The target is the EKC/KEOPS complex subunit TPRKB-like protein from Curculionoidea, possibly a single domain of it.

Target sequence: MAYSVELDDATQSIITMQLFENVKNTSELRKKAMSGKLECCLIKSNLIFDPFQVVVAANKALTHKKRTTKSNYTEILFNLSLSSNITQSLQTFGVADSDTNILVVVISKKNDTDSAKEIFSEIDGDILDISELSCINDRLAIKKLYKISDVEYHNIDLLDSIVSRIATKD

Starting minibinder sequence: QNKEIEEERLEIKEIAEFFAKARKKLEDKLRQLRRDLEDGKITDDEAREISPDAFIEFFEEMKKLRKEFRKLIELLEKLEQ

The two are predicted to dock like this:
Amino acid sequence: MAYSVELDDATQSIITMQLFENVKNTSELRKKAMSGKLECCLIKSNLIFDPFQVVVAANKALTHKKRTTKSNYTEILFNLSLSSNITQSLQTFGVADSDTNILVVVISKKNDTDSAKEIFSEIDGDILDISELSCINDRLAIKKLYKISDVEYHNIDLLDSIVSRIATKD
Amino acid sequence: QNKEIEEERLEIKEIAEFFAKARKKLEDKLRQLRRDLEDGKITDDEAREISPDAFIEFFEEMKKLRKEFRKLIELLEKLEQ
Repeated sequence: MAYSVELDDATQSIITMQLFENVKNTSELRKKAMSGKLECCLIKSNLIFDPFQVVVAANKALTHKKRTTKSNYTEILFNLSLSSNITQSLQTFGVADSDTNILVVVISKKNDTDSAKEIFSEIDGDILDISELSCINDRLAIKKLYKISDVEYHNIDLLDSIVSRIATKD
Repeated sequence: QNKEIEEERLEIKEIAEFFAKARKKLEDKLRQLRRDLEDGKITDDEAREISPDAFIEFFEEMKKLRKEFRKLIELLEKLEQ
């Protein structure tokens, strides 16, 4: 099942996410996305705890007056990261050529029902229900990446620890 | 001293609840907004005015709660010395 939610509607945008496994063409997809020939964000799925994590990062990308990176999709990757280093942020959250489990994110206009489907059709892999993120994500890697202390980890919902950091970055 | 530590740990639980409530409030608002748009109860222009306020409120609450949580952890660490 794809995940869809309305974003900050200043742009009348919808975010759609689809989880894939056994992806065979990640290197090709990555090249297309980096060149702008594929209009999507390609994220390491094991670093995403919940779709809402991406929603917060995407909303921030769409409402920012001045973009830090080249595109809304690179801005999502930057916003997911605590780092102020753009390259490190993209390398951390963006898919690597060898990755076979990926989360594909598309931002489209409300009246555009086909763009996400066309983009998802380019993924040569198996569709997973978005709820499968709970089986795939690496909680300890996420905890380390977001620098979440043991006290916080044991007392605050992990999703809230994550999104509060994304929301308050800079 | 042990009573003060227990009180601070209880406040941590309360902050955790506020984090969760802020997220749920935003999620519920976005979900309702989508339904209202699909049902034709509001226009795209009306949704535009509502949605930005919900995210602004969420970001402001996250900033407040992170600040409060940091202060609480600092106090707890001092008490445990």

All structures described here, and every gain, loss or lack of change in binding, are computed rather than measured.

## Step 1: A20K

With A20K in its first helix, the binder is predicted to bind more tightly than the starting design. Its Ala20 makes a backbone hydrogen bond to target Asp160, whereas Lys20 lies against target Asp157. A positive side chain plausibly suits this acidic patch, although no salt bridge is evident. A20K enters the baseline.

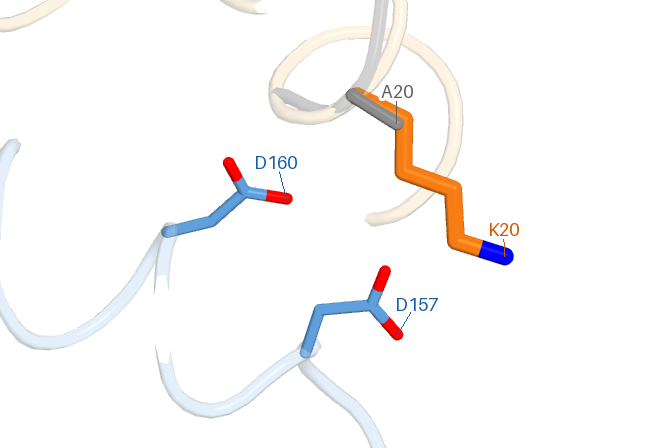
A20K beside target Asp157 and Asp160, with the old side chain in gray, the new one in orange and target residues in blue. The close-ups each come from a single predicted structure, whose polar contacts are dashed; the text follows the consensus of the predictions, so the two can differ.

## Step 2: L30Y and F58Y

The pair L30Y and F58Y underperforms the baseline in silico. In the first helix, Leu30 only grazes target Glu6, while Tyr30 hydrogen-bonds to target Asp8. In the second, Phe58 contacts target Phe52, Val56 and Val163, but Tyr58 keeps only Phe52. A hydroxyl may fit this nonpolar surface poorly, though either mutation could be responsible. Both are dropped.

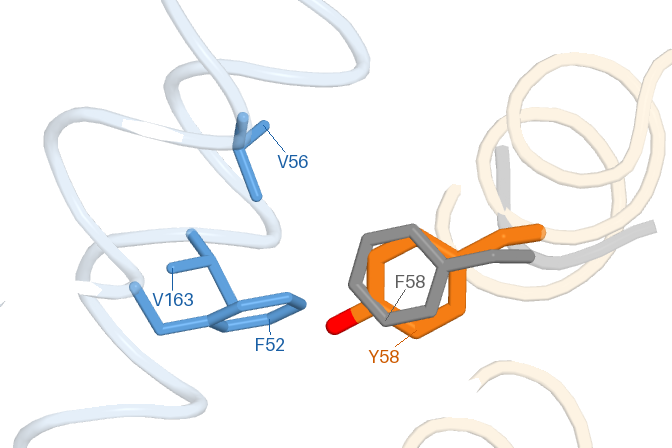
F58Y with target Phe52, Val56 and Val163.

## Step 3: R23E

R23E makes the binder far less likely to bind, by the model. Arg23, in the first helix, forms salt bridges with target Asp157 and Asp160 and rests on target Phe52 and Leu159. Glu23 retains the Phe52 contact but loses both bridges and brings negative charge close to Asp160, the likely cause. A new bridge from binder Lys20 to Asp157 does not compensate, and Arg23 stays.

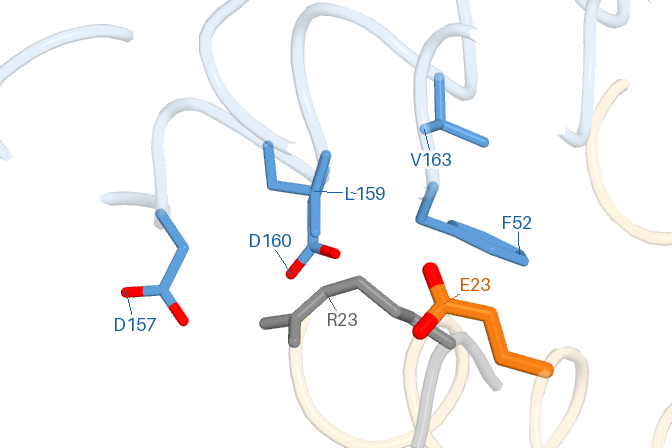
R23E with target Phe52, Asp157, Leu159, Asp160 and Val163.

## Step 4: P52L

P52L leaves predicted binding essentially unchanged. Pro52, in the binder's second helix, brushes target Asp9, while Leu52 reaches target Thr63. Binder Phe55 meanwhile loses contact with target Val55, so small gains and losses may cancel. The baseline keeps proline.

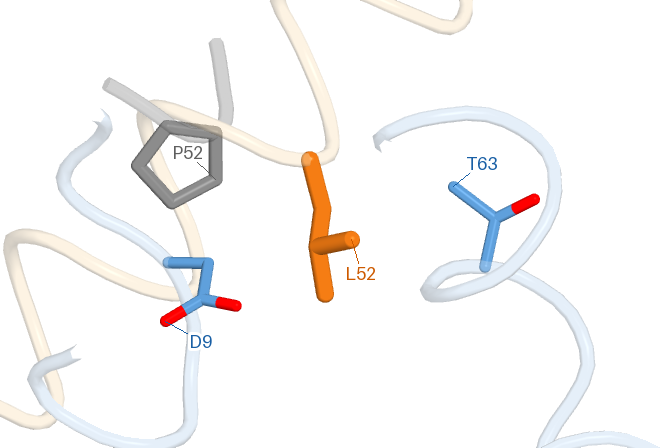
P52L with target Asp9 and Thr63.

## Step 5: F58L

The F58L variant is predicted to bind much more weakly. The model cannot place it reliably on the target, so its contacts are unknown. Leucine is hydrophobic but smaller than phenylalanine, and may be unable to span target Phe52, Val56 and Val163 as the ring does. The mutation is discarded.

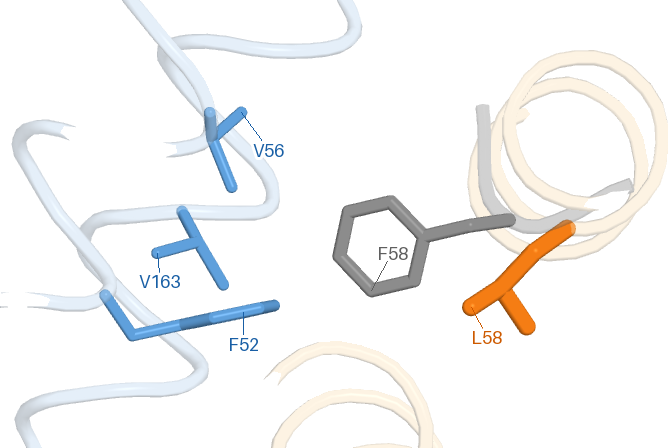
F58L, laid onto the earlier design's pose, with target Phe52, Val56 and Val163.

## Step 6: F55R

Introducing F55R causes the binder to underperform severely in silico. Phe55, in its second helix, sits against target Val55 and Asn59; with arginine, no dependable binding arrangement emerges. A flexible, charged chain is probably a poor substitute for a flat ring here, despite the acidic target residues nearby. Phenylalanine is retained.

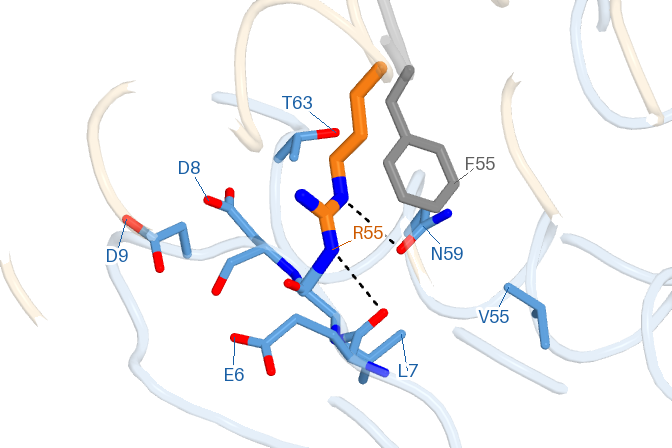
F55R with target Glu6, Leu7, Asp8, Asp9, Val55, Asn59 and Thr63.

## Step 7: E49A

By the model, E49A makes binding about as likely as before. Neither glutamate nor alanine at this second-helix position touches the target consistently, which probably explains the tolerance. Neighboring binder Arg48 loses a backbone hydrogen bond with target Asp9 at no evident cost. The baseline is unchanged.

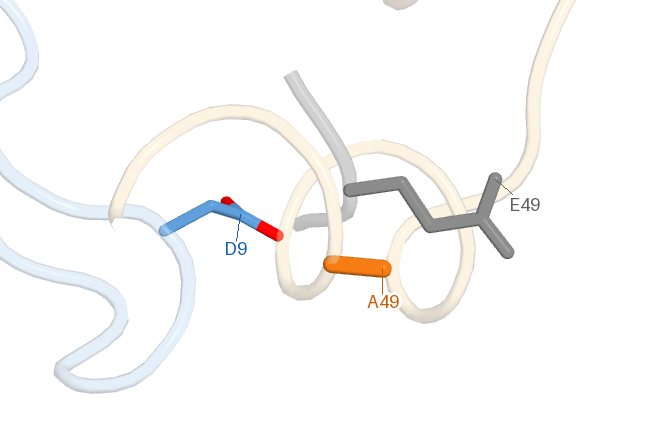
E49A with target Asp9.

## Step 8: R23P and R34K

Together, R23P and R34K give a binder predicted to bind far more weakly. Its position on the target is uncertain. Proline cannot form Arg23's salt bridges to target Asp157 and Asp160 and may distort the first helix, whereas Arg34, further along that helix, only skims target Ser4. R23P is therefore the likelier cause, although it is not tested alone. Neither is kept.

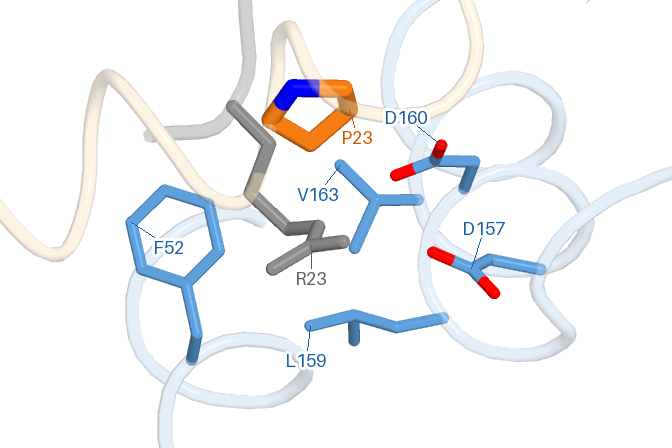
R23P with target Phe52, Asp157, Leu159, Asp160 and Val163.

## Step 9: A16Q and M62L

The combination of A16Q and M62L underperforms by a wide margin in silico. In the baseline, first-helix Ala16 meets target Ile156, and second-helix Met62 lies on target Ser164 and Ala167. Glutamine might crowd the former site, and branched leucine might fit the latter poorly, but the variant yields no trustworthy complex in which to check. Both are set aside.

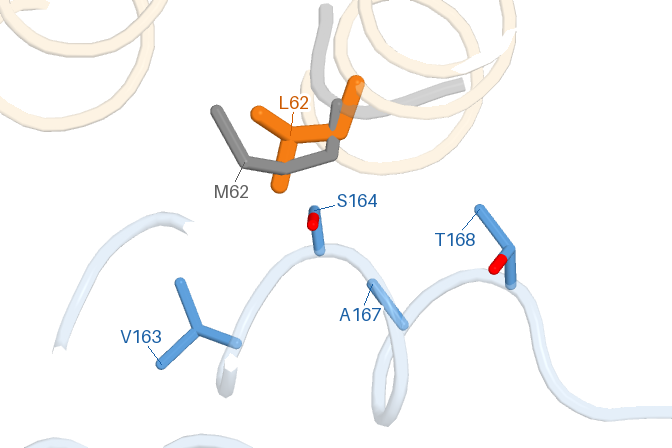
M62L with target Val163, Ser164, Ala167 and Thr168.

## Step 10: F19V and F69H

With F19V and F69H, the design is much less likely to bind, by the model. Phe19, in the first helix, covers target Ile156, Asp160 and Ser164, while Val19 makes no lasting contact. In the second helix, Phe69 touches target Glu152 and Ile156; His69 touches Ile156 and Asp160. Binder Ile12 and Ala16 also lose contact with target Asn155 and Ile156, respectively. Reduced hydrophobic cover around Ile156 may explain the decline, and both phenylalanines stay.

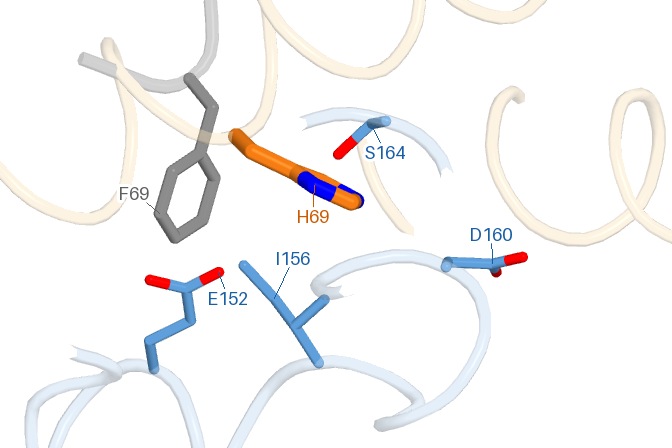
F69H with target Glu152, Ile156, Asp160 and Ser164.

## Step 11: F55W and F58W

The double mutant F55W and F58W outperforms the baseline in silico. Binder Trp55 keeps phenylalanine's contacts with target Val55 and Asn59 and adds Asp8 and Phe52. Binder Trp58 keeps target Phe52, Val56 and Val163 and adds Ala167. The broader rings plausibly cover this largely nonpolar surface more fully, though their separate contributions are unknown. Elsewhere, binder Arg34 gains a salt bridge to target Glu6, and binder Ser51 trades a hydrogen bond to the target's Leu7 backbone for one to Asp8. Both mutations join A20K in the baseline.

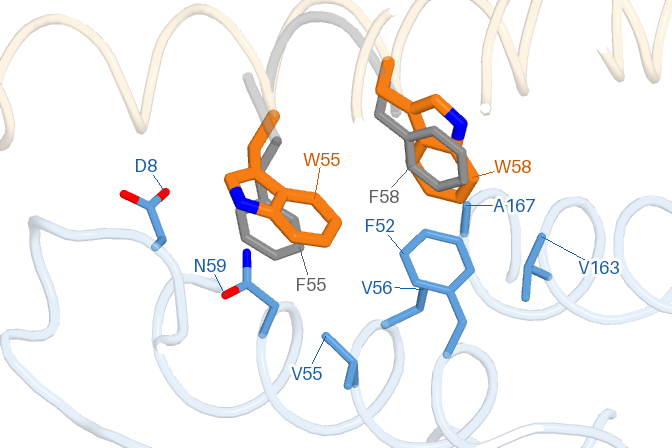
F55W and F58W with target Asp8, Phe52, Val55, Val56, Asn59, Val163 and Ala167.

## Step 12: F19M and K63Q

Adding F19M and K63Q produces a design predicted to bind more weakly. Binder Met19 still reaches target Ile156 and Asp160 but loses Ser164, and binder Trp55 slips off target Phe52. In the second helix, Gln63 touches target Thr168 just as lysine does. These contacts point to the missing ring at position 19, and the pair is not adopted.

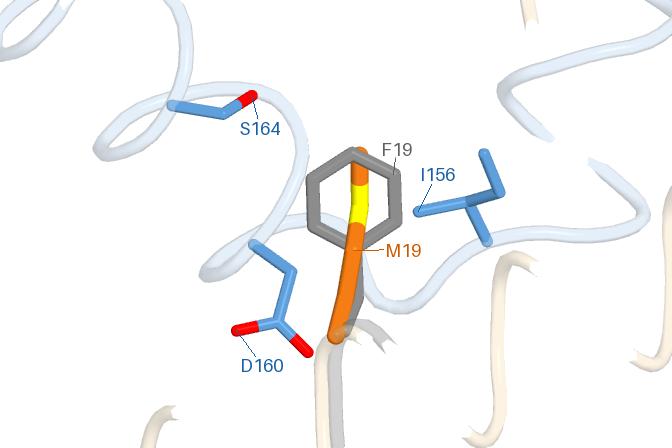
F19M with target Ile156, Asp160 and Ser164.

## Step 13: K63Q and I73V

K63Q combined with I73V performs on a par with the baseline in silico. Binder Gln63 again maintains the contact with target Thr168. Ile73, late in the second helix, rests on target Val151, which the shorter valine scarcely reaches. That peripheral contact seems to contribute little. Neither mutation is carried forward.

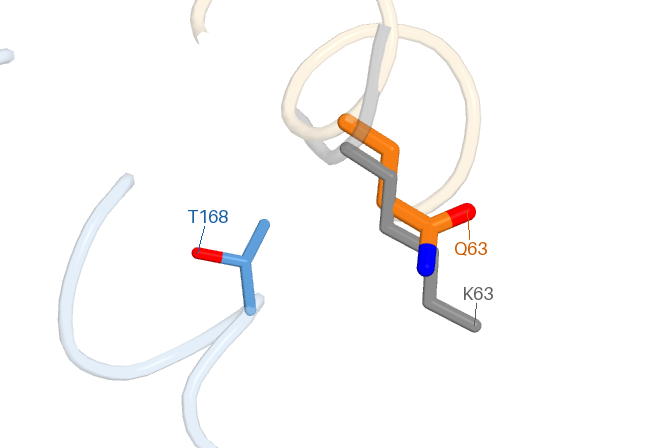
K63Q, from the variant that includes I73V, with target Thr168.

## Step 14: K63Q

On its own, K63Q has no appreciable effect on predicted binding. Both side chains lie against target Thr168, so the positive charge appears dispensable. This supports F19M as the main source of the loss in step 12. The baseline retains Lys63.

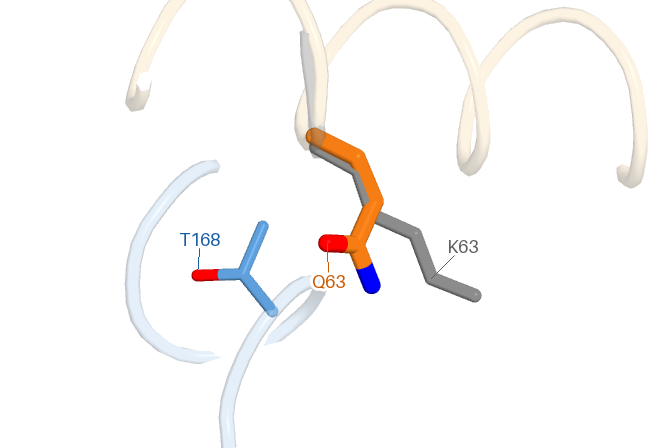
K63Q alone, with target Thr168.

## Step 15: S51K and R66Q

The model finds the binder far less likely to bind with S51K and R66Q, both in its second helix. Ser51 hydrogen-bonds to target Asp8 and Asp9; Lys51 exchanges these bonds for a salt bridge to Glu6 and a hydrogen bond to the Leu7 backbone. Gln66 preserves arginine's hydrogen bond to target Ser164 and removes a like charge near target Arg165, but forfeits the salt bridge to target Glu152. Either set of lost polar contacts could account for the drop. Both mutations are discarded.

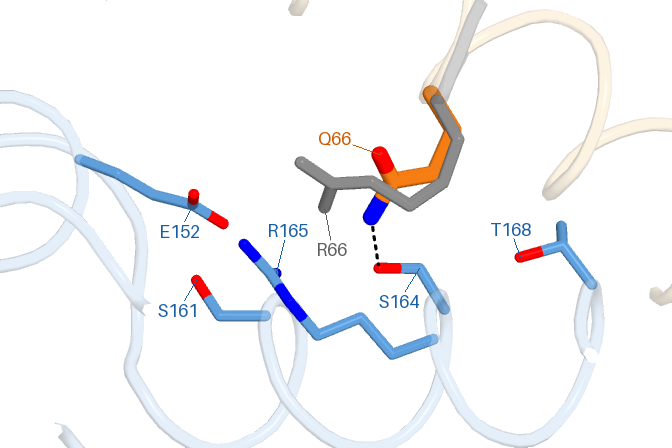
R66Q with target Glu152, Ser161, Ser164, Arg165 and Thr168.

## Step 16: A47Y and R48H

A47Y with R48H is predicted to bind about as tightly as the baseline. In the second helix, Tyr47 contacts target Asp9 as alanine does. Arg48 lies against target Asp9 and Gln12, and His48 hydrogen-bonds to both. However, binder Ser51 loses its bonds to target Asp8 and the Asp9 backbone, which may offset the gain. The baseline stands.

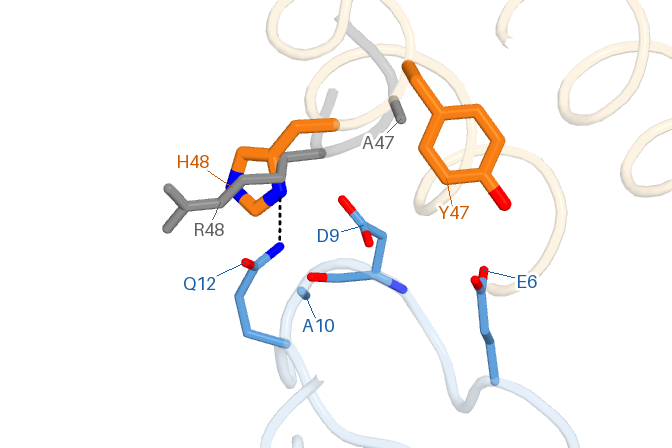
R48H and A47Y with target Glu6, Asp9, Ala10 and Gln12.

## Final design and target preferences

The best design carries A20K, F55W and F58W. It is predicted to bind much more tightly than the starting design, with a confidently modelled interface.

Final sequence: QNKEIEEERLEIKEIAEFFKKARKKLEDKLRQLRRDLEDGKITDDEAREISPDAWIEWFEEMKKLRKEFRKLIELLEKLEQ

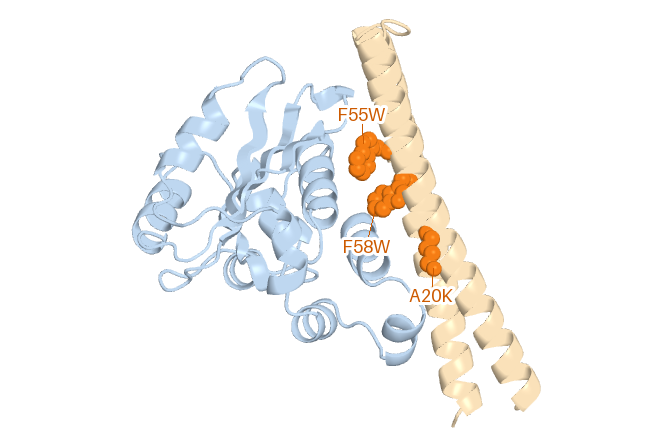
The final complex, with the target in pale blue, the binder in pale orange and side chains that differ from the start as orange spheres.

The predictions favor large aromatic side chains at binder positions 55 and 58, over target Phe52, Val55, Val56 and Val163, with paired tryptophans the best option tried. They also favor phenylalanine at binder position 19, against target Ile156. Target Asp157 and Asp160 appear to call for positive charge, supplied by binder Arg23 and Lys20.

Evidence from paired mutations, which is less certain, favors keeping binder Ala16, Met62 and Phe69 for packing, Ser51 for hydrogen bonds to target Asp8 and Asp9, and Arg66 for its salt bridge to target Glu152. Binder positions 47, 48, 49, 52, 63 and 73 tolerate the substitutions tried, without predicted benefit.

The model disfavors glutamate at binder position 23, arginine at 55 and leucine at 58. Proline at 23, tyrosine at 58 and nonaromatic residues at 19 also seem best avoided, although each is tested only alongside another mutation.